User: The target is an O-methyltransferase domain-containing protein from leotiomyceta, possibly just one domain of it.

Target sequence: MSLITTPGRRLVMVGGSHGFACTRLAKAFPDLNFIVQDLPPVVEAGAKTVPSELSDKIRFMAYDFLKEQPVKNADIYFFRWIFHDWSDKYRIQILRNQIPALKKGARIVINDNVLPEPGTLPRWREERLRSMDLTMLESQNSRERALEDWAKLFGDADPRFTFKGGKQPAGSNLWILEAFWDRDSTTQ

Starting minibinder: QDDFDALRALARRFSNDDDDDDFYDYLYDIVDFIRTVMMVVGEDGGADVEEILRKLIEEIIEERQ

A model of the two together, with the target as the first chain:
Amino acid sequence: MSLITTPGRRLVMVGGSHGFACTRLAKAFPDLNFIVQDLPPVVEAGAKTVPSELSDKIRFMAYDFLKEQPVKNADIYFFRWIFHDWSDKYRIQILRNQIPALKKGARIVINDNVLPEPGTLPRWREERLRSMDLTMLESQNSRERALEDWAKLFGDADPRFTFKGGKQPAGSNLWILEAFWDRDSTTQ
Amino acid sequence: QDDFDALRALARRFSNDDDDDDFYDYLYDIVDFIRTVMMVVGEDGGADVEEILRKLIEEIIEERQ
Repeated sequence: MSLITTPGRRLVMVGGSHGFACTRLAKAFPDLNFIVQDLPPVVEAGAKTVPSELSDKIRFMAYDFLKEQPVKNADIYFFRWIFHDWSDKYRIQILRNQIPALKKGARIVINDNVLPEPGTLPRWREERLRSMDLTMLESQNSRERALEDWAKLFGDADPRFTFKGGKQPAGSNLWILEAFWDRDSTTQ
Repeated sequence: QDDFDALRALARRFSNDDDDDDFYDYLYDIVDFIRTVMMVVGEDGGADVEEILRKLIEEIIEERQ
């Protein structure tokens, strides 16, 4: 069996079809090692694109996130554009599927929308809410409630998660939400 | 932040045309993804972020052509 045991940070990238970008990151940052997980056709296509000199820095593997996570002891499990498609029931299942793989200090990172999609309200209400100052105030209140909901979601999945909150980088439509697994899952 | 806004402007410039919104969205998503991963691993302040992202955008554009 080929071993990927290089020193550095191990990142599991769950879904999102960003294998091309991960290949570029692996080239730019030798300390980063990627395991890209997706559906079989995406993985098969992505694996063919890896330059031979990066074969020990990036790997592709098929994974259904509704099943147990097969990659143990990674530093980061990263989910971009995954959770927004799922109800709370399935979000909890996805989180719980990661738990057997998590070492102490592992990070679950969710990169996704936290606000309601535009156009879910009648047009006259959206126009009223879109006045410059009122729209910003309503968005701030919705962000606070969404973060509280995410904190509850992590806690409902397992109280050993420590939710660290989230932030929306300047110019991004997405948030970065993070929880740590900081109990003795790997040392017991 | 200023360097991310500059890269968005670069990506839009290379899209060039109103009917190419899908390509712009693709470039934007790639830039945002890379920036996000760099933030998560603590590399967003230590490397020449703008140069890395600009080079990646150029490579994506060359591969399309």

Model: Every structure and binding outcome here is a computed prediction, not a measurement.

User: What do the binder changes F33Y, I34G and E59Q do as a first step?

Model: They are predicted to impair binding severely. Originally, F33 sits among target M13, H18, A21, C22, F78 and R80, I34 touches target A21 and L25, and E59 pairs with target R24. The variant has no reliable pose. A hydroxyl may crowd the pocket and glycine may weaken the binder's second helix, but neither is tested alone.

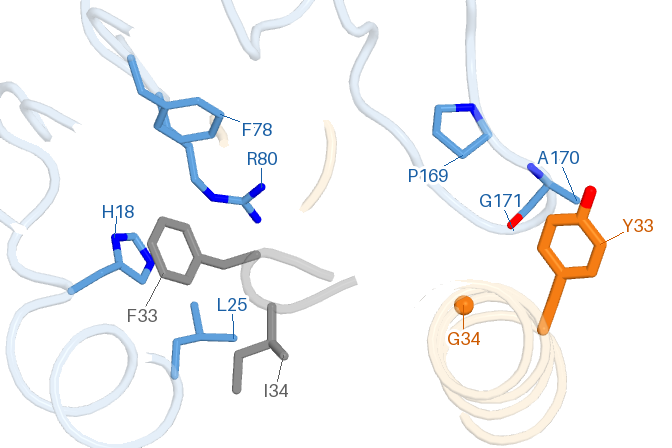
F33Y and I34G are overlaid on the earlier pose near target H18, L25 and F78, with old side chains gray, new ones orange and target residues blue. Each close-up shows one of several predicted models, with close polar atoms joined by dashes; the discussion ignores those that don't recur across predictions.

User: How about F33N, V37F and E63W?

Model: That variant ranks far lower. N33 hydrogen-bonds to target H18 but gives up M13, C22 and F78. F37 keeps target L25 and trades F78 for L11, M13 and F34, while W63 loses the salt bridge to target R24. An underfilled hydrophobic pocket is one plausible cause. The starting design stays.

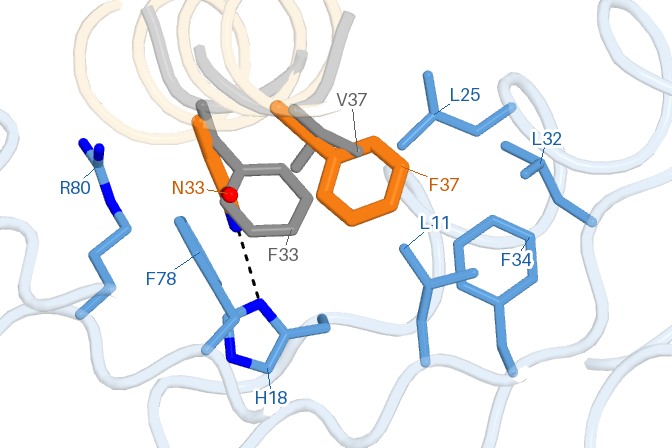
F33N and V37F are shown with target L11, H18, L25, F34 and F78.

User: And R8K, I30E and L56F?

Model: These are expected to enhance affinity, and all carry forward into the best design so far. K8 lacks the arginine's faint contact with target G171. E30 rests against target A21, which isoleucine only grazed. F56, in the third helix, lies against target R24 as leucine did, and binder I60 moves from target F20 to R24. An aromatic ring suits arginine's flat, charged end, though the credit cannot be divided.

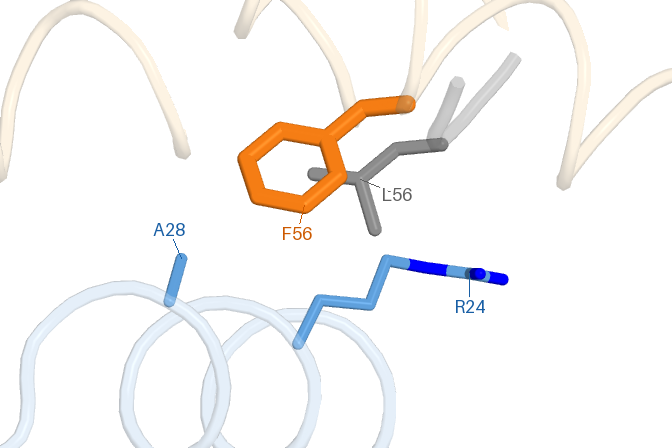
L56F is shown beside target R24 and A28.

User: What follows from Q1A, D5S and T36S?

Model: Predicted binding is about the same, so they are not kept. Q1 only brushed target A170, and neither A1 nor either residue at position 5 holds a contact. S36 keeps target I176 and exchanges packing on F78 for a hydrogen bond to N111, perhaps an even trade.

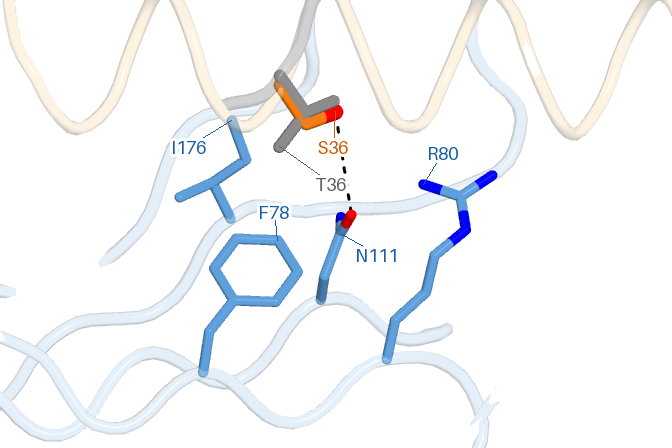
T36S is shown among target F78, R80, N111 and I176.

User: What about K8Y, I34W and V41E?

Model: The design is much less likely to bind, by the model. No dependable pose emerges. K8 had no steady contact, but I34 lay against target A21 and L25, where tryptophan may be too bulky. V41 touched target L11 and L32, oily surroundings for a glutamate. Either could be responsible.

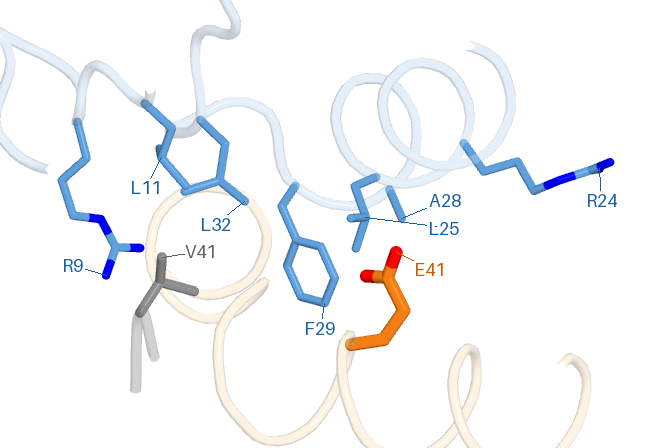
V41E is overlaid on the earlier pose near target R9, L11 and L32.

User: Next, F4Y, V41L and E43V?

Model: The ranking hardly moves, and none is adopted. Y4 rests on target G171 as phenylalanine did. L41 retains the backbone hydrogen bond to target R9 and the contacts with L11 and L32. V43, in a loop, still touches target F29 but loses the salt bridge to R9. Position 41 seems to accept a slightly larger hydrophobic residue.

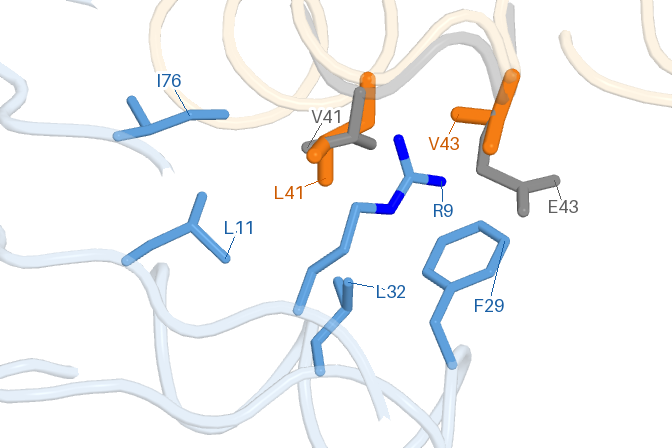
V41L and E43V are shown with target R9, L11, F29 and L32.

User: What does F56D do alone?

Model: It brings a predicted loss, so F56 stays. Aspartate still touches target R24 and even adds a salt bridge, while binder F4, F33 and V41 lose contact with target G171, C22 and L11, respectively. The ring's broad surface apparently offers more here than a charge pair, which must compete with water.

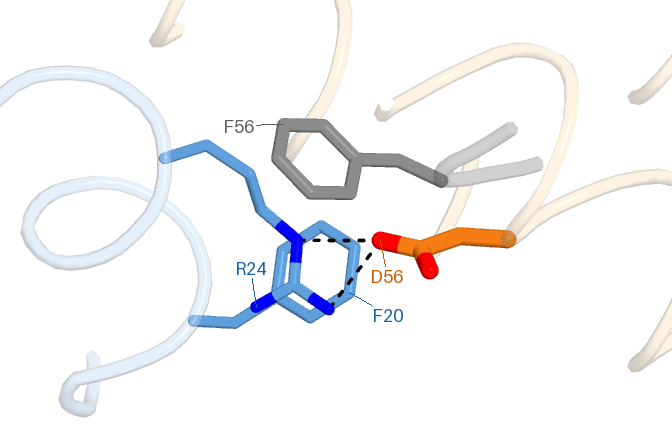
F56D is shown near target F20 and R24, with the old binder overlaid on the new pose.

User: And D29E?

Model: Expected affinity is essentially unchanged, and D29 remains. The longer acid, in the second helix, keeps the salt bridge to target R80 and the hydrogen bond to W81. It loses a backbone hydrogen bond to R80 and gains a hydrogen bond to target H18. Either acid seems to serve.

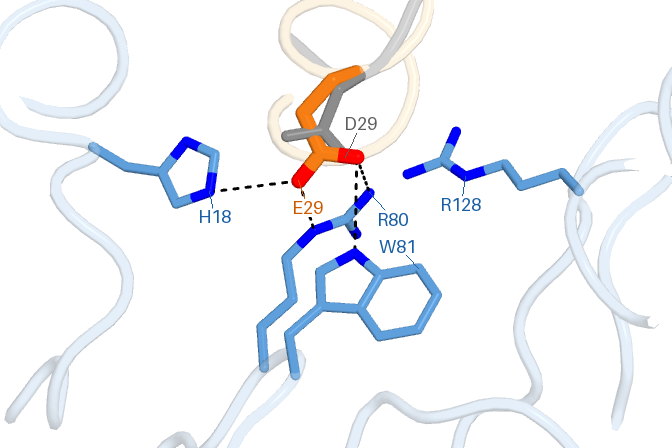
D29E is shown with target H18, R80 and W81.

User: What about Q1M?

Model: It ranks about level and is not kept. Glutamine at the binder's tip scarcely reaches target A170, and methionine finds no lasting partner, so there is probably little to gain or lose.

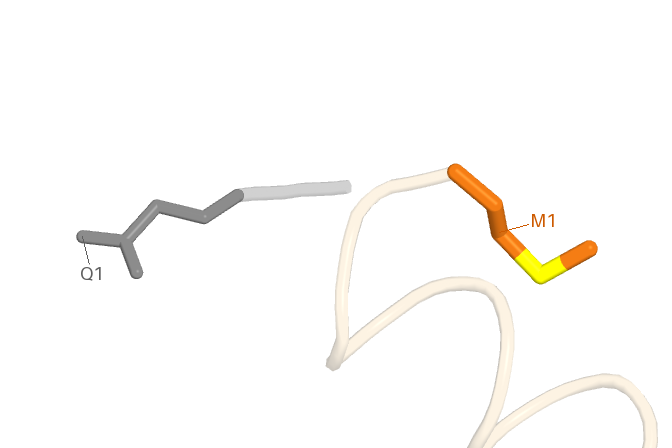
Q1M is shown with the old binder overlaid on the new pose and no target residue close enough to draw.

User: How do I34Y, E59R and E63P fare?

Model: A large predicted loss results. The model cannot place this variant with confidence. Tyrosine may crowd target A21 and L25, where I34 fitted. Both third-helix glutamates paired with target R24; arginine could repel it, and proline removes the charge and can disrupt a helix. Their effects cannot be separated.

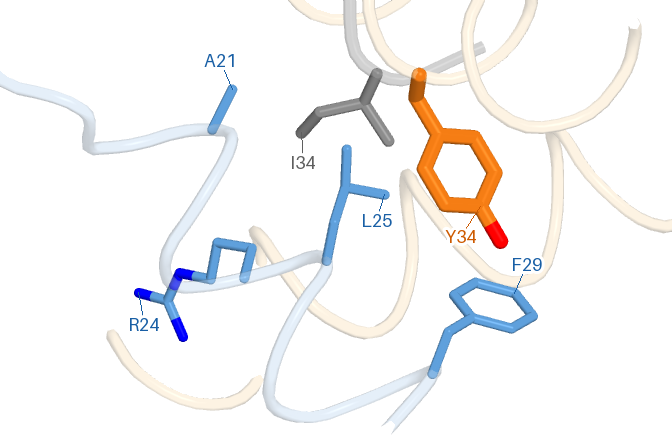
I34Y is shown with target A21, R24, L25 and F29.

User: And D29M, D32I and I60E?

Model: Together they are expected to reduce affinity sharply. Both aspartates formed salt bridges with target R80. Now M29 touches target W81 and L174, I32 touches L174, and E60 leaves target R24 and only skims F20. The pose shifts and binder E30 pairs with R80, but that apparently cannot replace the original acids.

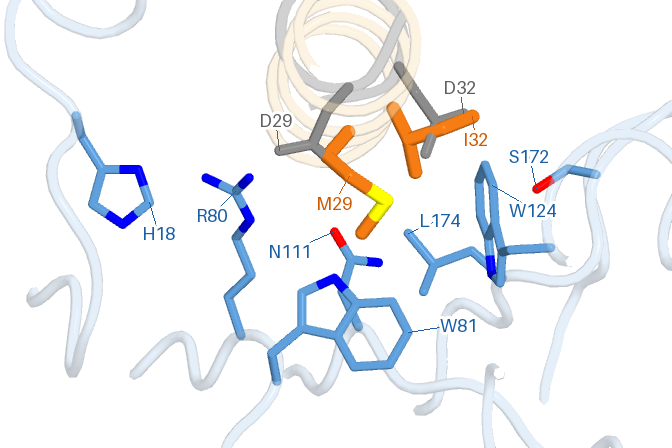
D29M and D32I are shown with target R80, W81, S172 and L174.

User: What happens with just D32L?

Model: It ranks far below the best design so far. D32, in the second helix, forms a salt bridge with target R80 and a hydrogen bond to S172. Leucine makes neither and settles against target N111 and L174. Binder D29 also loses its salt bridge to R80, and binder R35 its hydrogen bond to target A170. This lone change suggests that D32 anchors a wider polar network.

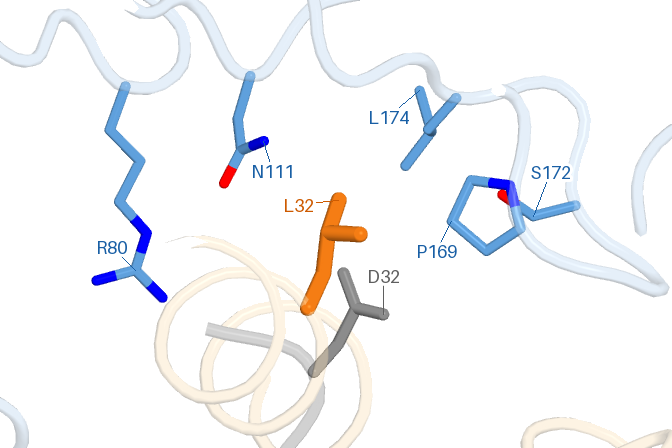
D32L is shown among target R80, N111, S172 and L174.

User: What about D5E?

Model: No real difference is predicted, so D5 stays. This first-helix aspartate has no steady partner, and the longer glutamate only grazes target G171, probably too lightly to matter.

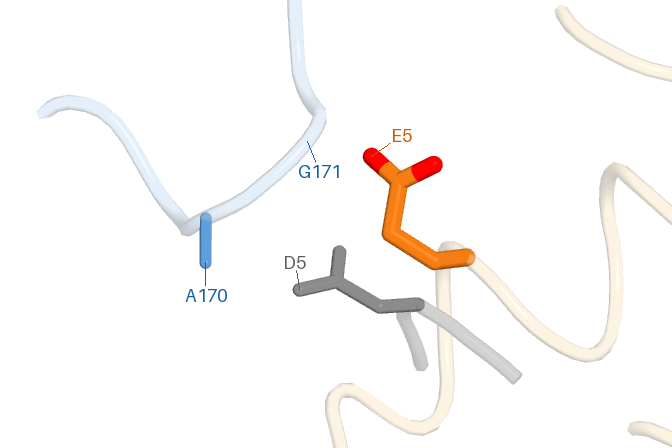
D5E is shown near target A170 and G171.

User: How about I34V, T36E and E63L?

Model: Binding is predicted to be greatly impaired. There is no trustworthy pose to inspect. Valine may reach less well toward target A21 and L25, glutamate puts a charge where T36 met hydrophobic target F78 and I176, and leucine cannot keep the salt bridge to target R24. Any of these may contribute.

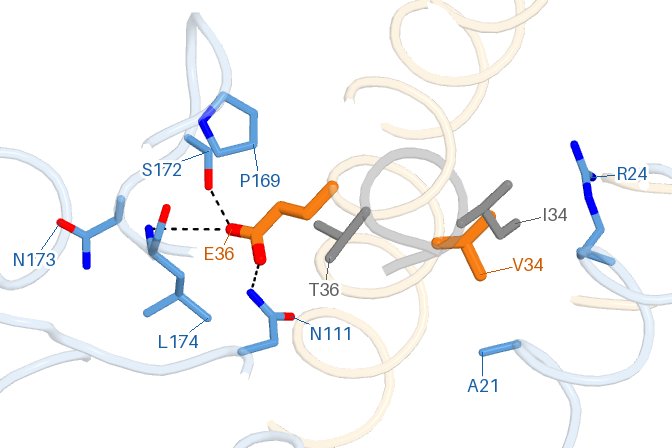
T36E and I34V are shown with target A21, R24, N111 and L174.

User: What does I60R do?

Model: It gives a predicted gain and joins the best design so far. In the third helix, I60 touched target R24, whereas R60 lies against target F20. Binder M38 picks up target L25 and binder I52 picks up target R24 and A28, although binder E63 loses its salt bridge to R24. Arginine can lie well along an aromatic ring, and this or the added packing nearby may explain the result.

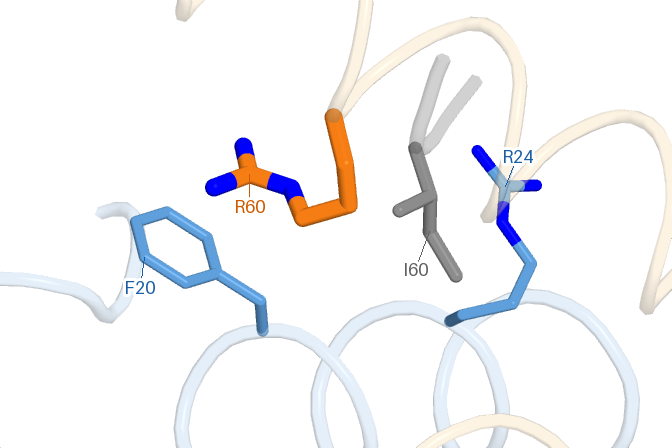
I60R is shown with target F20 and R24.

User: And D32E, M38Q and V41L?

Model: By the model, this variant is far less likely to bind. E32 keeps the hydrogen bond to target S172 but loses the salt bridge to R80. Q38 keeps target F29 but loses L25. L41 keeps target L32 and trades L11 and the bond to R9 for F29. Since V41L was tolerated earlier, suspicion falls mainly on the other two changes.

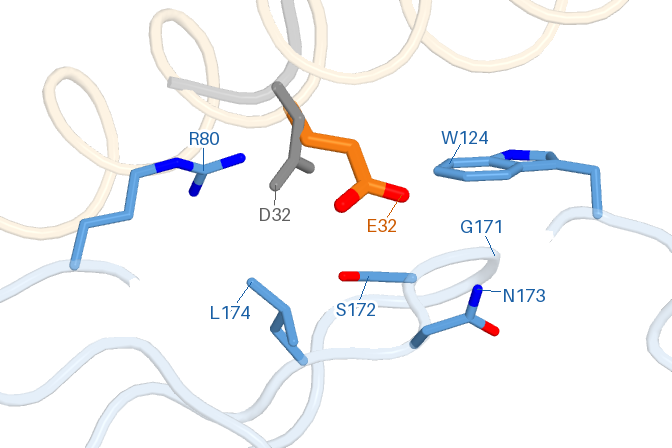
D32E is shown with target R80, G171, S172 and L174.

User: What about D21S, M38Q and I52V?

Model: They rank much lower. Binder position 21 has no steady contact either way. Q38 again loses target L25, and V52 only brushes target R24, where isoleucine touched R24, A28 and F29. Thinner hydrophobic cover over this target helix is a likely cause, though no change is isolated.

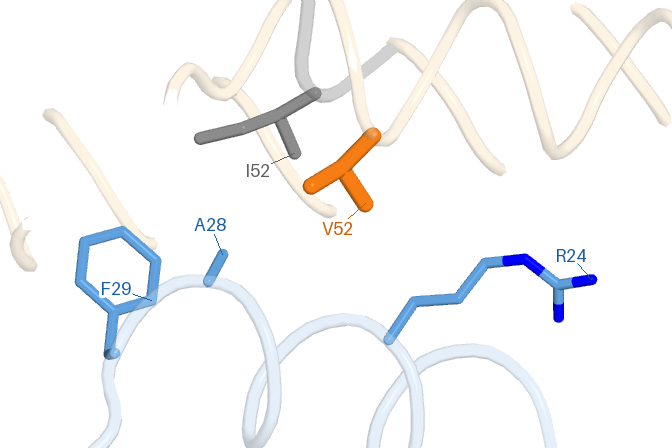
I52V is shown with target R24, A28 and F29.

User: Which design is best overall?

Model: The one carrying R8K, I30E, L56F and I60R. It ranks far higher than the start and has a confidently predicted interface.

Final sequence: QDDFDALKALARRFSNDDDDDDFYDYLYDEVDFIRTVMMVVGEDGGADVEEILRKFIEERIEERQ

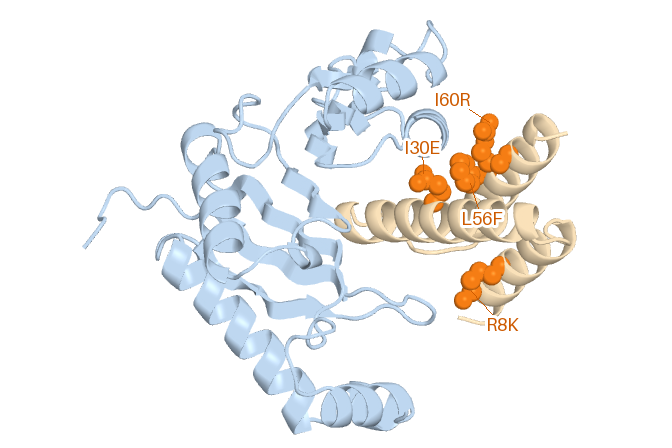
The whole final complex shows the target in pale blue, the binder in pale orange and side chains that differ from the start as orange spheres.

User: What does this target want from a binder?

Model: The predictions favor a second helix that combines acidic and hydrophobic anchors. Aspartate at binder position 32, meeting target R80 and S172, has the clearest support, while position 29 accepts either acid. Binder F33 fills the pocket around target M13, C22 and F78, and I34, V37 and M38 cover target L25, though these were only changed in combination. Position 36 tolerates threonine or serine, and position 41 valine or leucine. Binder M39 and V40 add hydrophobic contacts but were never varied.

In the third helix, the predictions favor phenylalanine at 56 against target R24, arginine at 60 against target F20, and probably isoleucine at 52 by target A28 and F29. Binder positions 1 and 5 seem to matter little.

They disfavor a hydrophobic residue at 32, aspartate at 56 and, more tentatively, polar or charged replacements for F33, M38 and V41, an acid at 36, or resizing I34. A new salt bridge does not necessarily repay lost packing.